# Side-chain replacements in a minibinder for a 4'-phosphopantetheinyl transferase

The target is a 4'-phosphopantetheinyl transferase family protein from Clostridium senegalense.

Target sequence: MNSFYFEKDKERFAITHGLLRILISRYLNLPNNLIKFEKDLYGKPKVFIDDKNINFNISHSNNLIAFAFSSSATIGIDVEYNKNINDFNDIVTNYFHEIEIENFNKVSNLKKQDIFYRYWTQKEAFLKATGEGLNRSLSSFYIQNKFDNYYKVNDENYSGYIWNIISFNILDNYTASICFKHDKLGEYY

Starting binder sequence: MKYKVNGITIEIKDSNDIPGKEIILKSDDFEILSFILPKDKILEILEKNGISDDFIKKIAKKII

Co-folded model of the target and the binder:
């Protein structure tokens, strides 16, 4: 990591730290001194409230920043500004699961960009929740709609778990997805 | 906005105190609290909540 990236990471961490402290304090109604930040073995920030770890995840795109918190669920969040792009068909065809490619090809051209950003945020939120990030192929799992804006991840690496996704459009031209896993396998069919 | 899907209560609302959206996912077994807010309001949010650290404010202005 060169010095340019190190300074940006330091600045981003400082802002995130301030915002996290405000958000946690307001919504949990706790004094700021009960909120502690530590780093795991990989340098990733961890948040503790009264010595209990809180799961959290952060995403940003364009003018927005998104935070997600839970004491009990493993979570990931992704937000993306839906800018006009010409290459989403190539991205889907080259990198997505064959089931998703087949479904995407049935979508009307007017809706394809919105559906692309839904898939994109879903895949990113899932990989953030698992902690795998770019180390997994986007074609090694697929997203399945269950009801309205509720989805599940089909991934053979996690066949004993239910990974849930809620997806929605928010504000002006943003797509967001929240991925989460909880311990009651099979209760949300 | 508030609705339920597969036993999960989903609430999306505006907050009067912080510009942005709150997304609350609730079930008997878990709660997920999410916030989506504008980057260009970060300095204002920090100030309204008593964050007066000049170092944090300086960095916030630089990032925005």
């Amino acid at each position: 990591m060169n010095s340019f990236y190190f300074e940006k990471d330091k600045e981003r961490f400082a802002i995130t730290h301030g915002l996290l402290r405000i958000l946690i304090s307001r919504y949990l109604n706790l004094p700021n001194n009960l909120i502690k930040f530590e780093k795991d073995l990989y340098g990733k920030p961890k948040v503790f409230i009264d010595d209990k770890n809180i799961n959290f995840n952060i995403s940003h795109s364009n003018n927005l920043i998104a935070f997600a918190f839970s004491s009990s669920a493993t979570i990931g969040i992704d937000v993306e500004y839906n800018k006009n792009i010409n290459d989403f068909n190539d991205i889907v065809t080259n990198y997505f699961h064959e089931i998703e490619i087949e479904n995407f090809n049935k979508v009307s051209n007017l809706k394809k960009q919105d559906i692309f950003y839904r898939y994109w945020t879903q895949k990113e939120a899932f990989l953030k929740a698992t902690g795998e990030g770019l180390n997994r192929s986007l074609s090694s799992f697929y997203i399945q709609n269950k009801f309205d804006n509720y989805y599940k991840v089909n991934d053979e690496n996690y066949s004993g778990y239910i990974w849930n996704i809620i997806s929605f459009n928010i504000l002006d031209n943003y797509t967001a997805s929240i991925c989460f896993k909880h311990d009651k396998l099979g209760e949300y069919y | 906005m508030k609705y339920k899907v597969n036993g999960i209560t989903i609430e999306i609302k505006d907050s009067n105190d912080i510009p942005g959206k709150e997304i609350i996912l609730k079930s008997d077994d878990f709660e997920i609290l999410s916030f989506i807010l504008p980057k260009d309001k970060i300095l204002e949010i920090l100030e309204k909540n008593g964050i007066s650290d000049d170092f944090i404010k300086k960095i916030a202005k630089k990032i925005i």

All structures and binding outcomes described here are computed predictions rather than measurements.

## The pairing strand and its flanks

The first variant changes the binder from I to Y at position 10, F to L at 30 and D to L at 40. It is predicted to match the starting sequence, which remains the working design. Y10 still rests on target I166, and L30 reaches target F180 and H182 without a ring. The binder's D40 only grazes the target, so its removal probably costs little.

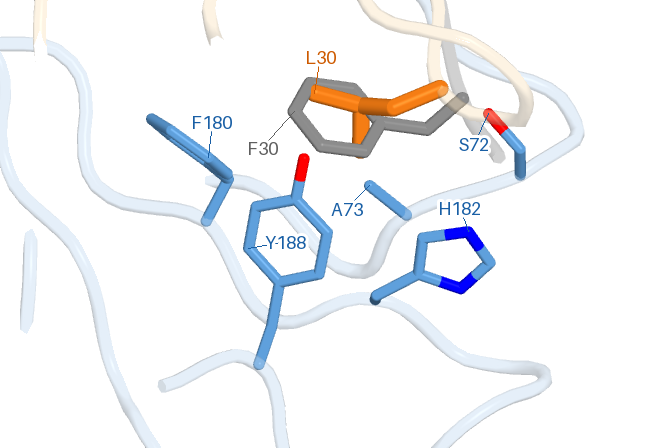
F to L at position 30, with the old side chain gray, the new one orange and target residues, including F180 and H182, blue. In every panel, a dashed line is a polar contact in that particular model; the text counts only contacts that most of the models share.

The variant bearing D to N at position 17, F to V at 35 and A to L at 60 is modelled to bind about as tightly as the working design, and is set aside. Position 35 lies in the binder's fourth strand, which pairs with a target strand. Valine gives up target F69 but keeps L23, Y27 and the backbone hydrogen bond to F67, suggesting that the ring is dispensable.

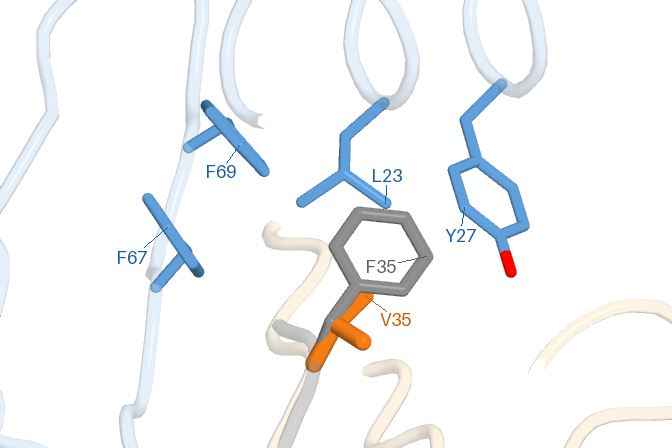
F to V at position 35, beside target L23, Y27, F67 and F69.

For D to N at position 29, F to L at 35 and K to Q at 39, the computed effect on binding is flat, and the working design stands. N29 loses a salt bridge to target K184, and L35 packs only against target L23. In the first helix, Q39 lets go of target H60 but still hydrogen-bonds to the backbone of N62 and N63, which may be enough.

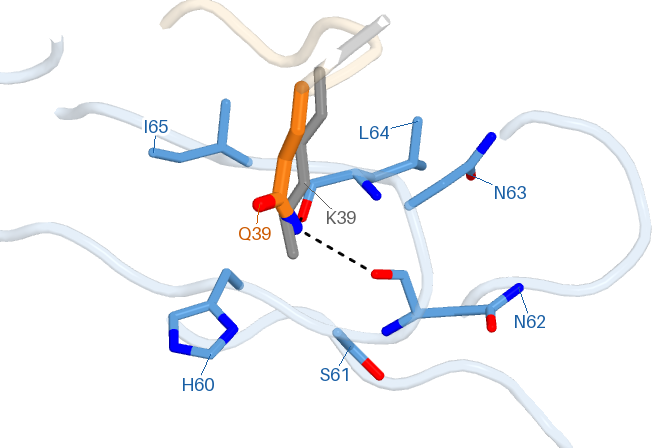
K to Q at position 39, with target residues H60 through I65.

## The first helix and the adjoining sheet

With I to R at position 10, L to S at 46 and N to F at 49, predicted binding is severely impaired. The binder adopts a different pose. Its L46 normally lies against target G18 and I22, while N49 hydrogen-bonds to target R26, and neither successor finds a steady contact. Small, polar serine may remove a hydrophobic anchor, although all three replacements could contribute.

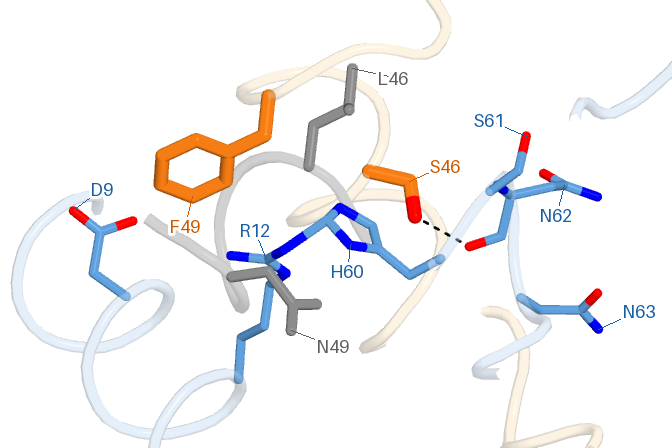
N to F at position 49 and L to S at 46, with the old binder overlaid on the new pose and target D9, R12 and H60 through N63 drawn.

If E to H at position 31, I to W at 36 and L to W at 37 go ahead, the working design is expected to remain by far the better binder. W36 keeps the isoleucine's partners and adds target I77, V79 and A176, while W37 trades packing on target I65 for L23. Touching more residues need not mean fitting better: two bulky indoles may strain the paired strands.

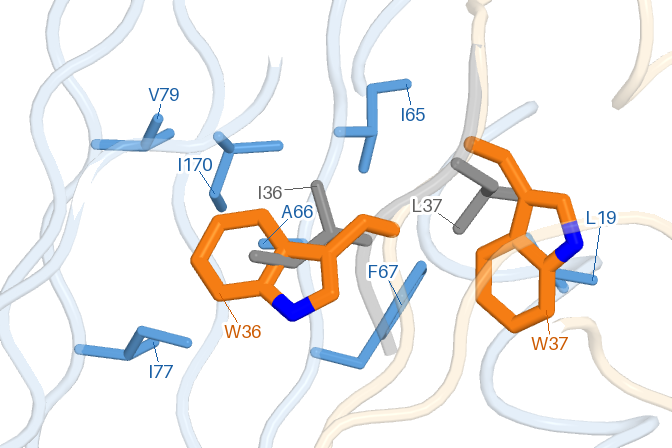
I to W at position 36 and L to W at 37, among target L19, F67, I77, V79 and I170.

A variant with V to I at position 5, D to N at 29 and I to V at 42 is predicted to hold the target about as tightly as the working design, which is retained. I5 keeps target F147 and Y150, and the shorter V42 loses target I15 but holds L19. The exposed charge at 29 again appears unnecessary.

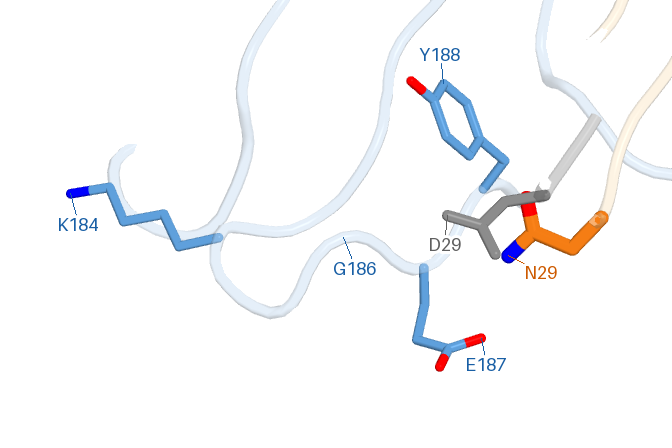
D to N at position 29, near target K184, E187 and Y188.

For F to Y at position 30, I to E at 36 and I to L at 42, the computed outcome is strongly negative. No reliable pose emerges, so the new contacts are unknown. The binder's I36 normally sits among target L64, A66, F168 and I170, and burying a carboxylate in such nonpolar surroundings is a plausible cause.

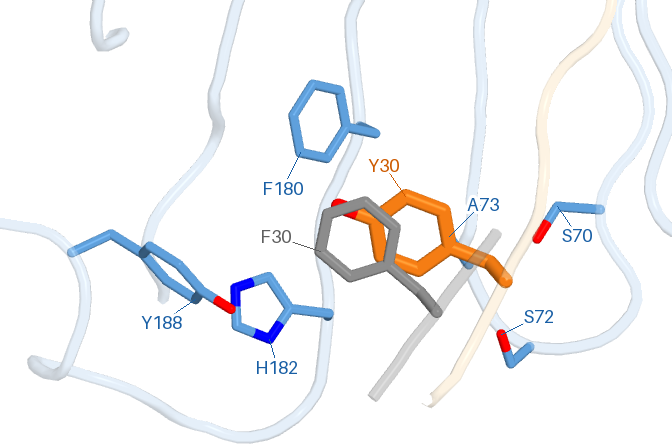
F to Y at position 30, overlaid on the working design's pose near target A73, F180 and H182.

Under I to L at position 18, E to L at 31 and L to D at 46, modelled binding is greatly weakened. This variant also cannot be placed with confidence. The binder's E31 bonds to target S70 through its backbone, which leucine could also do, so suspicion falls more on aspartate facing target G18 and I22.

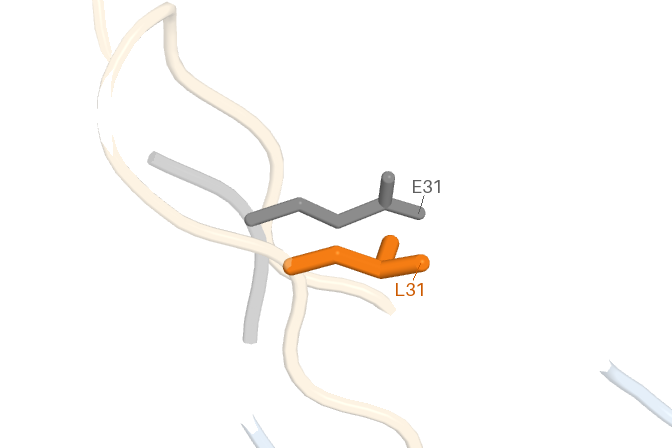
E to L at position 31, overlaid on the working design's pose, with no target residue near enough to draw.

Given S to V at position 27, E to N at 31 and L to F at 37, the working design is predicted to stay the better binder. F37 touches target L19, I65 and F67, just as leucine does. V27 gains target F180 and H182, while binder F30 loses F180 and binder N6 loses target Y150. Either this rearrangement or the added bulk at 37 could be responsible.

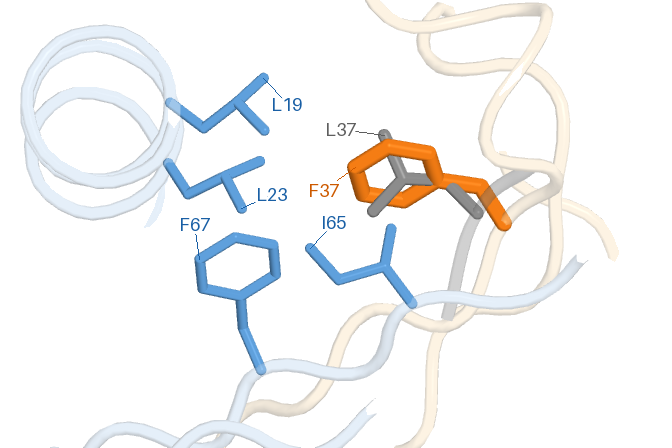
L to F at position 37, beside target L19, L23, I65 and F67.

The variant carrying N to S at position 6, K to N at 39 and L to F at 46 is expected to bind far less tightly than the working design. Without a trustworthy pose, contacts cannot explain why. Serine, aspartate and phenylalanine at 46 all accompany large losses, hinting that the surface at target G18 and I22 needs leucine's shape as well as its hydrophobicity.

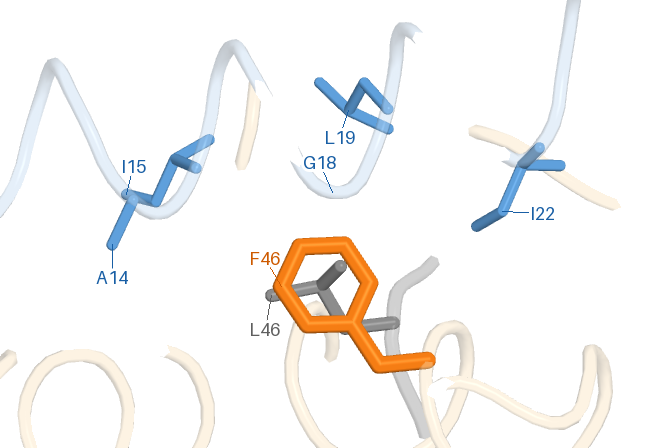
L to F at position 46, with target A14, I15, G18, L19 and I22.

## Across the binder's sheet

For I to V at position 8, I to L at 23 and F to L at 30, the computed effect on binding is negative. V8 no longer reaches target F180 and Y188, and L30 retains only target H182, while L23 keeps target F168 and I178. Since L30 is tolerated in the first variant, the cost may come from shortening two side chains around target F180 together.

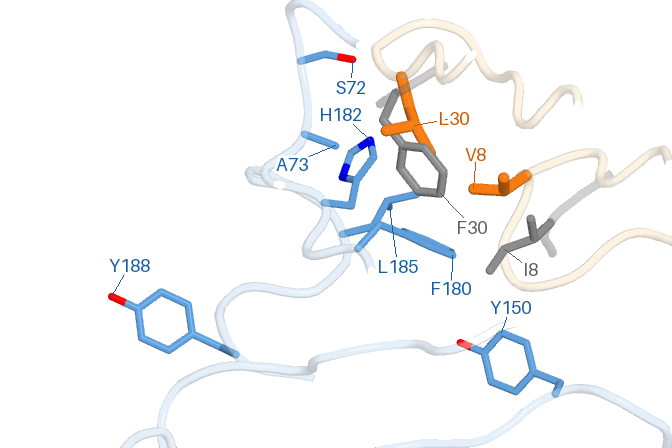
F to L at position 30 and I to V at 8, around target Y150, F180, H182 and Y188.

With F to Q at position 30, S to A at 34 and F to Y at 35, predicted binding is improved, and this variant becomes the working design. Q30 exchanges ring packing for a hydrogen bond to the backbone of target K181. A34 still meets target A68, a nonpolar partner that may suit a methyl better than a hydroxyl. Y35 loses target Y27 but hydrogen-bonds to R26. The three contributions cannot be separated.

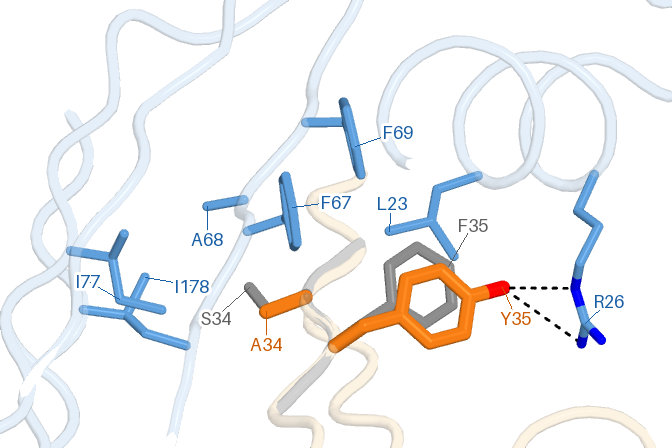
F to Y at position 35 and S to A at 34, near target L23, R26, A68 and F69.

If L to K at position 33, L to V at 37 and L to P at 43 are added, the working design is predicted to be outperformed, so all three are carried forward. K33 preserves packing on target Y27 and the backbone bond to F69. V37 packs against target L19 instead of F67, and its branched side chain generally suits a strand. Position 43 has no steady target contact before or after, so any effect of proline is probably indirect. Binder P38 gains target L64, while Y35 loses its bond to target R26.

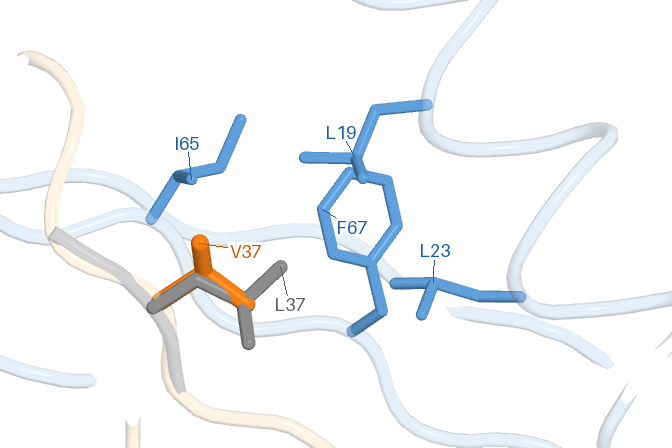
L to V at position 37, beside target L19, L23, I65 and F67.

The variant bearing I to W at position 10, V to M at 37 and P to H at 38 is modelled to bind less tightly than the working design, and is dropped. Each new side chain keeps its predecessor's partners, but binder K39 and D40 each lose a backbone hydrogen bond to target N63. Larger residues at the strand's end may disturb the adjoining helix.

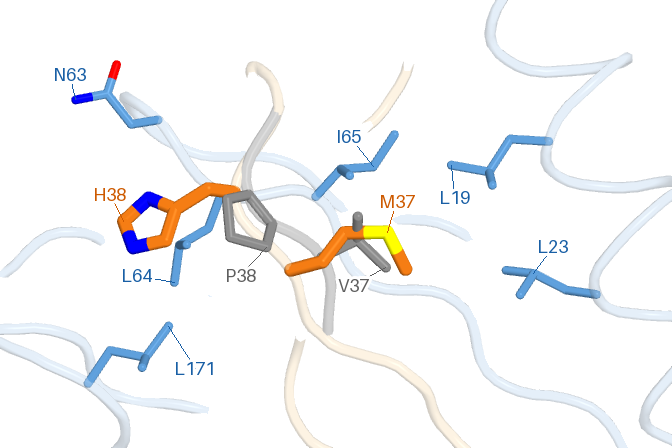
V to M at position 37 and P to H at 38, near target L19, N63, L64 and I65.

Under I to T at position 18, I to V at 23 and I to K at 63, predicted binding is roughly preserved, and the working design stays. T18 loses packing on target R26, and position 63 switches from target F13 to K10. V23 still reaches target F168 and I178, so this site appears to accept a smaller aliphatic residue.

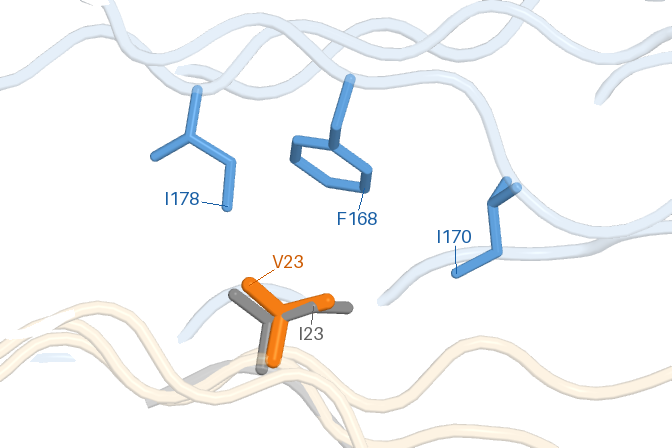
I to V at position 23, beside target F168, I170 and I178.

## The whole interface

The best design in these predictions combines Q30, K33, A34, Y35, V37 and P43.

Final binder sequence: MKYKVNGITIEIKDSNDIPGKEIILKSDDQEIKAYIVPKDKIPEILEKNGISDDFIKKIAKKII

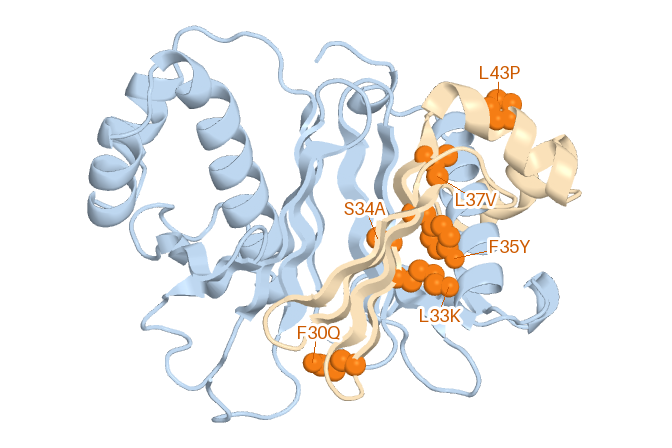
The final complex, with the target pale blue, the binder pale orange and side chains that differ from the start as orange spheres.

The predictions favor a binder strand whose backbone at 33, 35 and 37 pairs with target F69, F67 and I65. Along it, they favor alanine at 34, isoleucine at 36 and compact valine at 37. Position 35 accepts aromatic or aliphatic residues, and 30 and 33 can be polar. Hydrophobic side chains at binder positions 8, 10, 23 and 25 cover the target sheet around I166, F168 and F180. In the first helix, lysine or glutamine at 39 meets the target's N63 loop, and leucine at 46 lies against target G18.

Because the replacements come in groups, the cautions are inferences. The predictions argue against bulk or charge at 36, residues larger than leucine at 37, replacing leucine at 46, and trimming positions 8 and 30 together.